The target was ThiS from Hydrogenothermaceae, a small sulfur carrier protein of thiamine biosynthesis. The site covered several of its strands, nearby loops and helical residues, and the glycine-rich C-terminal tail. The binder was a nanobody, and both chains are numbered sequentially, with no antibody scheme. All structures and binding effects here were computed, and none was measured.

Target sequence: MKLIVNGVEKEFNKEELTITDLIKILEIKSPAIAVAVGYDVIPKDQFNTYKLKEGDKVEIVHFVGGG

Starting nanobody: EVQLVESGGGVVQPGGSLRLSCAASGFTPGLYVMYWYRQAAGIERELIASIIPYGGTYYVDSVKGRFTISRDNSENTMYLQMNSLRAEDTGLYYCARQRIISEGGILKAKDGDLYWGQGTLVTVSS

Folding the sequences together gives this model.
Amino acid sequence: MKLIVNGVEKEFNKEELTITDLIKILEIKSPAIAVAVGYDVIPKDQFNTYKLKEGDKVEIVHFVGGG
Amino acid sequence: EVQLVESGGGVVQPGGSLRLSCAASGFTPGLYVMYWYRQAAGIERELIASIIPYGGTYYVDSVKGRFTISRDNSENTMYLQMNSLRAEDTGLYYCARQRIISEGGILKAKDGDLYWGQGTLVTVSS
């Protein structure tokens, strides 16, 4: 599937990805991140169940306050 | 382009209330730490409140219990509700956003400089 991650098109060899799956693939280790899909900020408790769709715009920001 | 535009300032008597707005464009406000600062004449800007992603808030002691920071992600707007205003609250109020850099396709906070609005003037006088 193809996603737009922080303005960059990325292709993944999976038909189903959750936000948690994406975080793991990108090797993001900090818990102090915020994620939006299509301008909707996604609560952290939904990361494991939120299914990304082809062409989704994903923004991932590591914010100060956790590190 | 990142833009922050403050509004809602004005003249109010002691004990009064004002609600400031910070209209944001060029970014998704809920992903970032955002701040309210104020500057009285002759002193440096001081941080008064901040809000982090997912709703955590911080206030300095001088405004705690009187001011409330909030954010409406659907309208890309941050607010500062100011109650029980005092003469010492007079000043120019700025909203600000954390500055970030891109490393490896991930947006990370950068210490130091903030993105600033132009400010909105609050005058508390009898």

In the starting model, CDR1 lay against target Ala34 to Ala36, Val41, Glu59, Val61 and Phe63. CDR2 shared part of that surface and extended to Lys44, while CDR3 ran alongside target His62 and reached Asn6 and Ile28. Each step made one replacement in the template, meaning the best nanobody so far.

Step 1 was I106R in CDR3, where the isoleucine had rested against target Ile28. The variant scored about level with the template and was not kept. Arg106 found no lasting partner, and binder Gly105 and Leu107 lost contact with target Asn6, Leu107 also leaving Val61. New contacts may have compensated: binder Gln98 hydrogen-bonded to the target His62 backbone, and binder Ile101 met His62 and Val64.

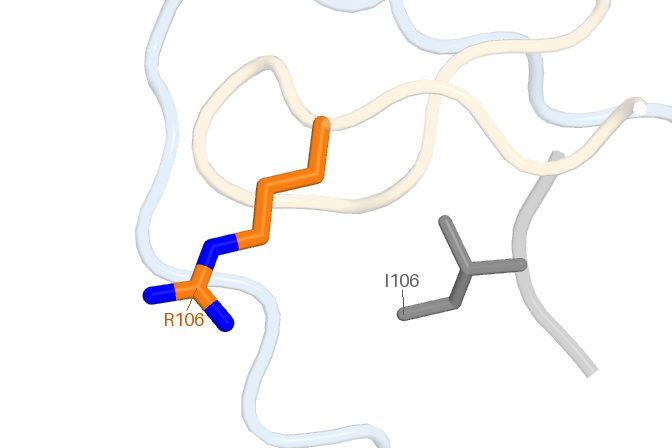
I106R, with the old binder laid onto the new pose, the old side chain gray and the new one orange; target residues, blue in close-ups, are too distant to appear here. In every panel, a dashed line is a polar contact in that particular model; only those that persist from model to model count as bonds in the text.

Step 2, L31G, removed a CDR1 side chain that had nestled among target Ala34, Val35, Ala36, Val41, Glu59 and Val61. Predicted affinity fell. The calculation could not place the variant reliably, probably because glycine left this largely hydrophobic patch uncovered.

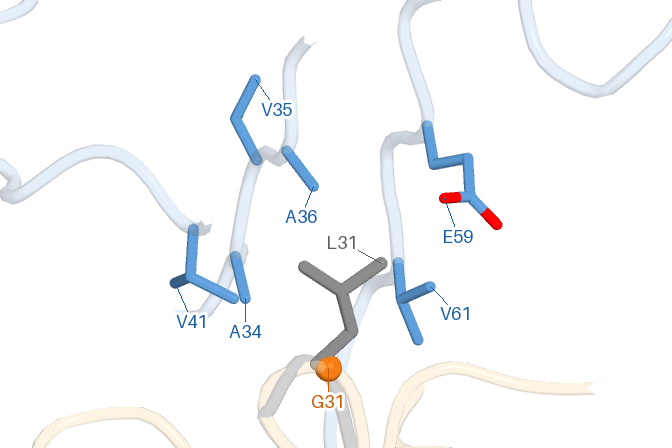
L31G laid onto the template's pose, beside target Ala34, Val41 and Val61.

In step 3, Y54L replaced a CDR2 tyrosine that had touched target Ala34 and Val41 through Lys44, and had hydrogen-bonded to the backbone of Val35 and Ile42. The calculation disfavored it and gave no dependable pose. Leucine has neither the flat ring nor the hydroxyl, and either loss could have mattered.

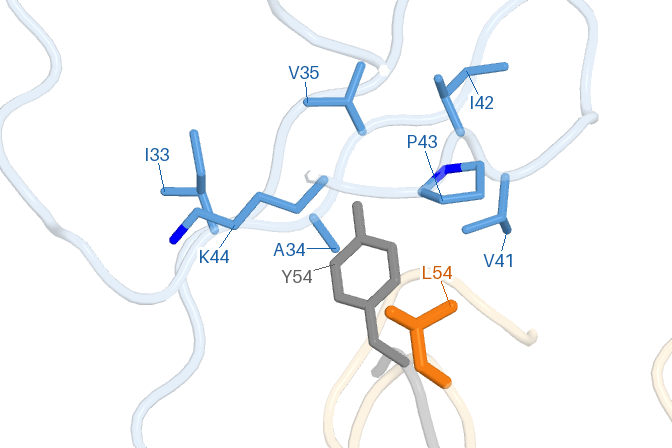
Y54L with target Ala34, Val35 and Val41 through Lys44.

Step 4, Y54H, exchanged the same backbone-bonded tyrosine for histidine. This scored below the template, with an uncertain binding geometry. Histidine is aromatic and can form hydrogen bonds, but it may have been too short to reach the tyrosine's partners.

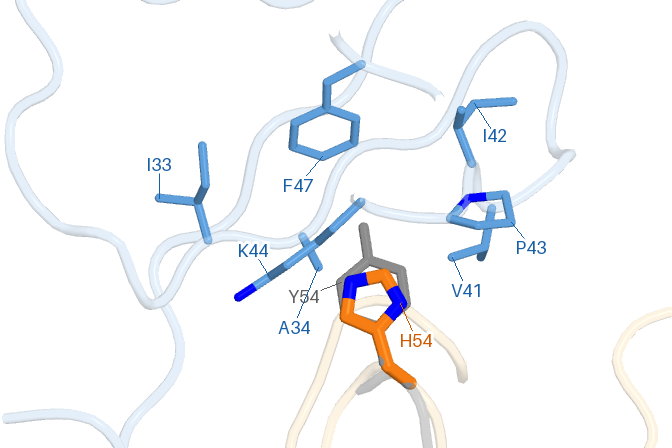
Y54H overlaid on the template's pose, near target Ala34, Ile42, Lys44 and Phe47.

Step 5 was L31D, at the leucine covering the target's alanine and valine patch. The replacement was predicted to be harmful. No trustworthy complex emerged, though burying a carboxylate among nonpolar groups, close to target Glu59, would plausibly be costly.

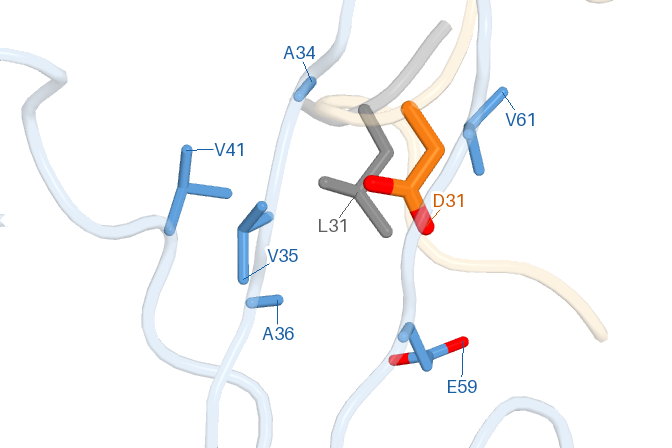
L31D laid onto the template's pose, with target Ala36, Val41, Glu59 and Val61.

In step 6, L31W put the largest aromatic side chain where leucine had met target Val41, Val61 and their neighbors. Predicted affinity dropped, and the pose was unreliable. Hydrophobicity alone seemed insufficient, perhaps because the indole was too bulky for the space.

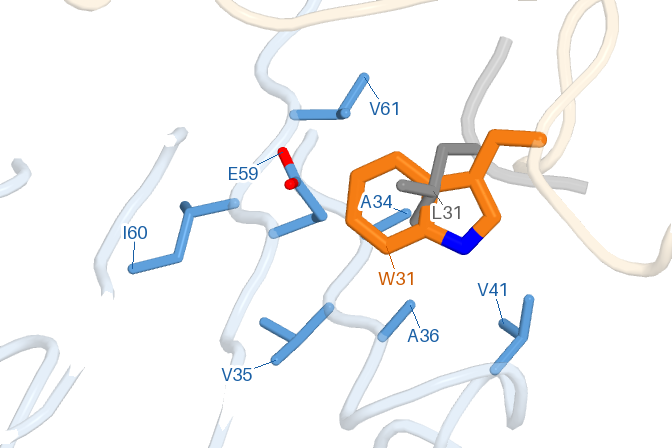
L31W among target Ala34 to Ala36, Val41 and Glu59 to Val61.

Step 7, L31F, offered that patch a phenyl ring in place of the leucine. It was disfavored by the calculation, which left the binding mode unsettled. Together with tryptophan, it suggested that a rigid, flat ring fitted here less well than a branched aliphatic chain.

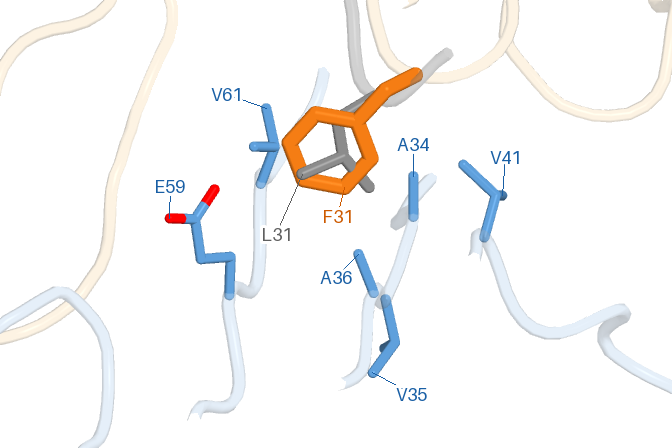
L31F facing target Ala34 to Ala36, Val41 and Val61.

Step 8 was P53K in CDR2, whose proline had lain against target Ala34 and Phe63. The variant scored below the template and could not be positioned with confidence. A long, charged lysine probably suited these nonpolar partners poorly, and losing proline may also have loosened the loop.

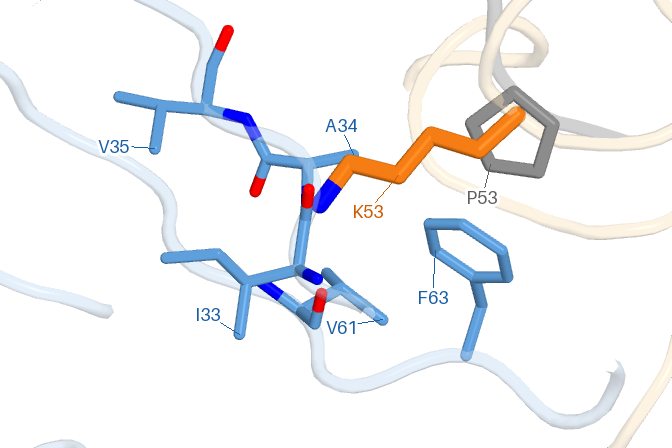
P53K superposed on the template's pose, near target Ala34, Val61 and Phe63.

In step 9, I52M changed the adjacent binder residue, another partner of target Phe63. The replacement was predicted to be harmless but brought no clear gain, so the template stayed. Met52 still touched Phe63, and binder Ser50 gained a hydrogen bond to the backbone of target Gly66. The Phe63 ring apparently accepted either hydrophobic shape.

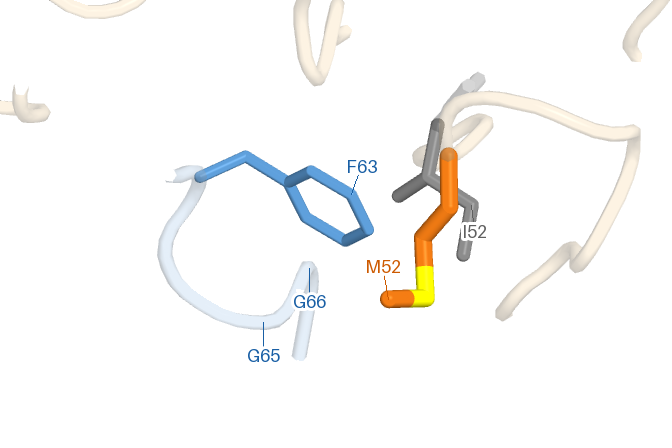
I52M with target Phe63, Gly65 and Gly66.

Step 10, A109L, enlarged a CDR3 alanine that had touched target Val64 and bonded backbone to backbone with His62. Predicted affinity fell. Without a reliable pose the cause remained open, but extra bulk might have pushed the paired backbones apart.

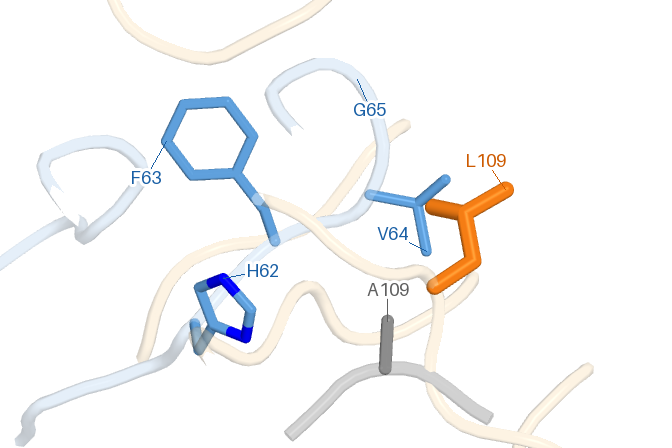
A109L laid onto the template's pose, alongside target His62 through Gly65.

Step 11 was Y32W, at a CDR1 tyrosine that had leaned on target Val61. The calculation disfavored this variant and left its placement in doubt. The wider ring may not have fitted, although the tyrosine's contact alone did not explain the result.

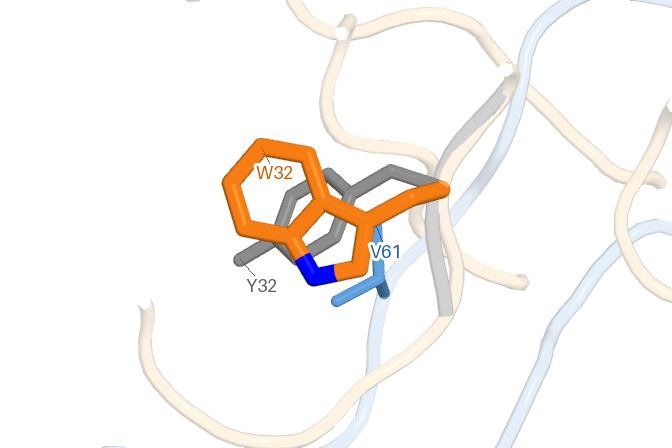
Y32W overlaid on the template's pose, next to target Val61.

In step 12, L31T put threonine in place of the leucine on the patch around target Ala34 and Val61. It scored below the template, with no well-defined complex. Threonine is shorter and partly polar, so it probably covered the patch incompletely. Every variant tried at this position was consistent with a need for both leucine's shape and its nonpolar character.

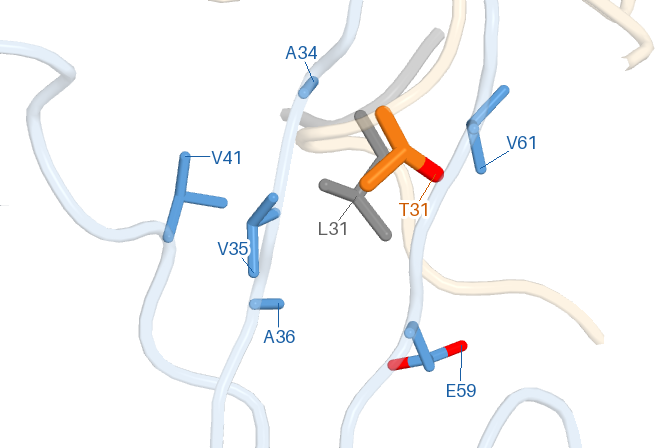
L31T superposed on the template's pose, with target Ala34 to Ala36, Val41 and Val61.

Step 13, G105D, added a side chain to a CDR3 glycine whose backbone had hydrogen-bonded to target Asn6. Predicted affinity rose, and the variant became the template. Asp105 kept that bond, touched target Lys10 and Leu26, and formed a salt bridge with Lys10. The gain likely came from reaching a complementary charge while preserving the backbone contact.

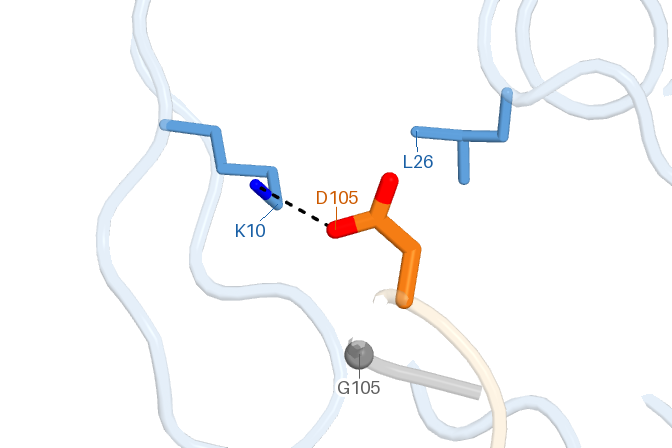
G105D with target Lys10 and Leu26.

Step 14, Y54F, removed the hydroxyl from the tyrosine that had bonded to the backbone of target Val35 and Ile42. The variant scored far below the new template, and its pose was uncertain. Because the ring was retained, this pointed to the hydroxyl's hydrogen bonds as a major contribution, in keeping with the leucine and histidine results.

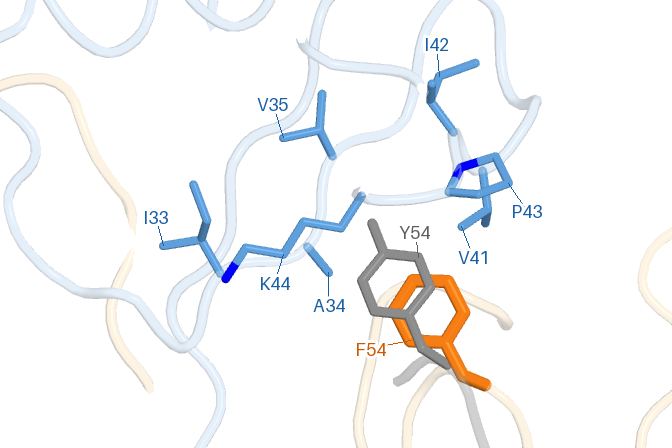
Y54F beside target Ala34, Val35 and Val41 through Lys44.

Step 15 was I106L, at an isoleucine that in this template touched target Ile28 and Ile60. Predicted affinity was essentially unchanged, and isoleucine was retained. Leu106 kept both partners and also reached target His62, suggesting that the exact branching mattered little here.

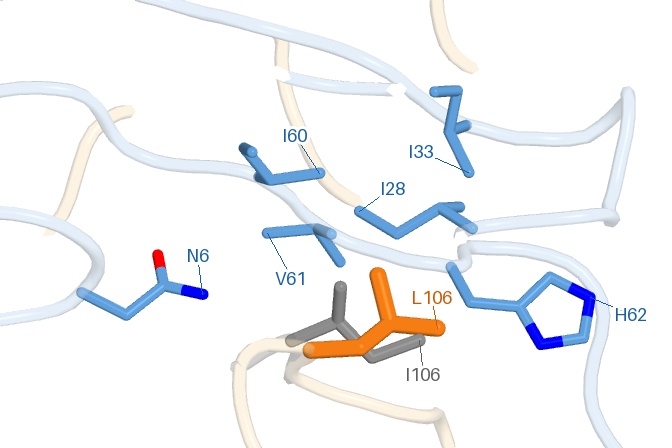
I106L near target Ile28, Ile60 and His62.

In step 16, I100V shortened a CDR3 residue that had only grazed target Val61. The calculation favored it, and it joined G105D in the template. Val100 remained at the fringe of Val61, while binder Ile106 traded its contact with target Ile28 for Val61. The loop may have settled differently, but the contacts gave no clear explanation.

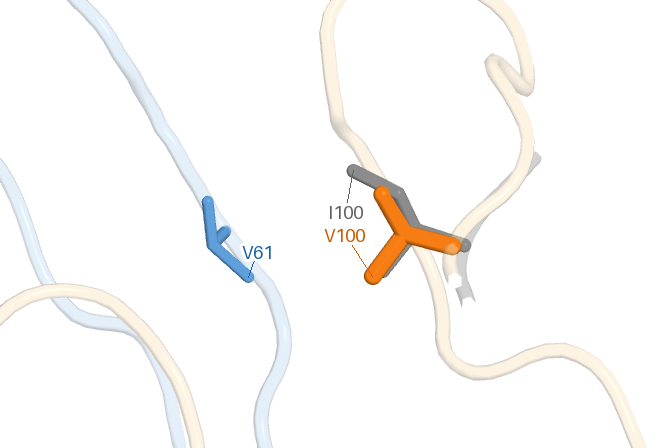
I100V beside target Val61.

Step 17, S102R, replaced a CDR3 serine that had held no persistent contact with the target. Predicted affinity rose sharply, and the replacement was carried forward. Arg102 hydrogen-bonded to the backbone of target Asn6, and binder Gln98 gained packing and a hydrogen bond at target Phe63. Binder Ile106 returned to target Ile28, leaving Val61 and His62, and binder Thr28 lost contact with target Tyr39. Arginine probably spanned a gap that serine could not, though the other shifts may have contributed.

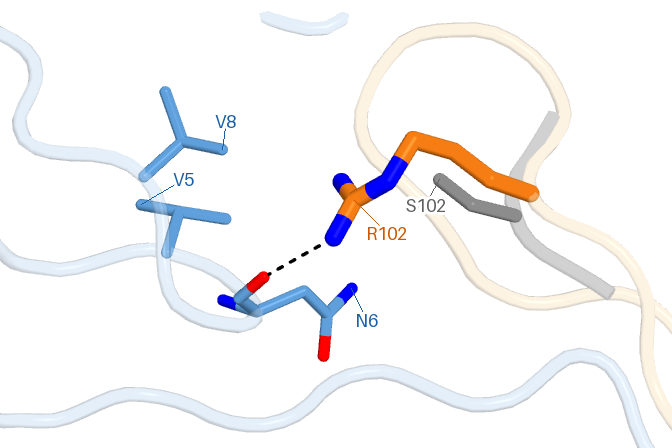
S102R with target Val5, Asn6 and Val8.

Step 18 applied Y54L to the updated template, where the tyrosine still lay along target Val41 through Lys44 and bonded to Val35 and Ile42. It was predicted to be very harmful. Leu54 made no stable contact, and binder Ile52 and Gln98 lost their packing against target Phe63, although binder Thr28 picked up target Ala36 and Tyr39. The altered CDR3 apparently could not make up for the missing tyrosine.

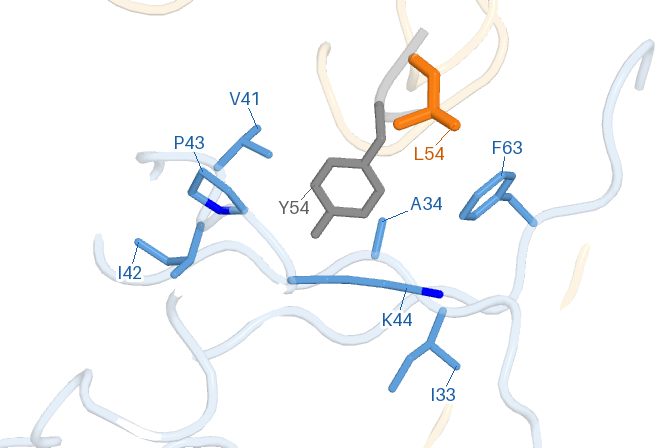
Y54L with target Ala34, Val41 through Lys44, and Phe63.

Step 19 was K108L, at a CDR3 lysine resting against target His62. The variant scored below the template. Leu108 still touched His62, and binder Arg102 added packing against target Asn6, so the contacts did not account for the decline.

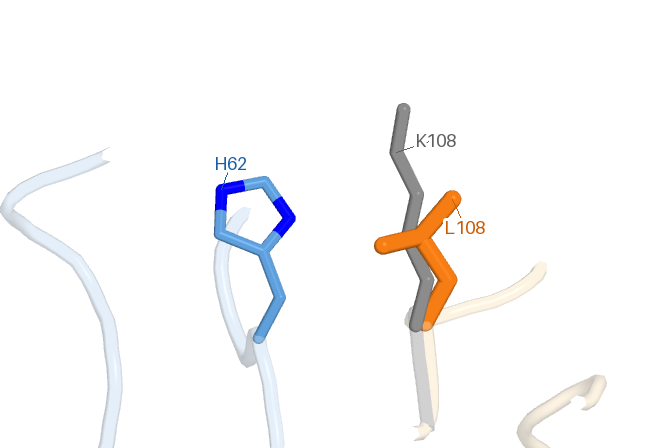
K108L next to target His62.

The best design overall was the template from step 17, carrying I100V, S102R and G105D. It scored far above the starting nanobody, and its interface was predicted with confidence.

Final nanobody: EVQLVESGGGVVQPGGSLRLSCAASGFTPGLYVMYWYRQAAGIERELIASIIPYGGTYYVDSVKGRFTISRDNSENTMYLQMNSLRAEDTGLYYCARQRVIREGDILKAKDGDLYWGQGTLVTVSS

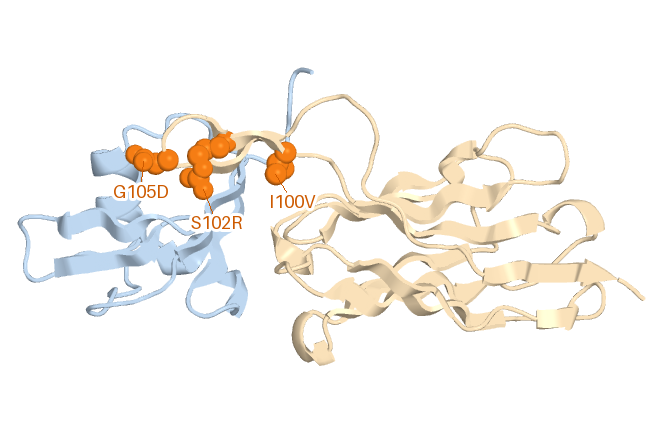
The final complex, with the target pale blue, the binder pale orange, and the side chains changed by I100V, S102R and G105D as orange spheres.

The predictions favored a binder with Leu31 on the target's alanine and valine patch and Tyr54, hydroxyl included, against the backbone of target Val35 and Ile42. Around them, they favored Tyr32 on target Val61 and Pro53 on Phe63, with isoleucine or methionine acceptable at position 52. In CDR3, binder Leu107 and a small Ala109 paired with the target backbone around His62. The predicted gains all arose in that loop: an aspartate at 105 facing target Lys10, a long arginine at 102 reaching the Asn6 backbone, and, less explicably, a valine at 100. Position 106 tolerated both replacements tried. The calculation argued against shrinking, charging or adding a ring to position 31, replacing Tyr54 even with phenylalanine, putting lysine at 53, enlarging 32 or 109, and exchanging Lys108 for leucine.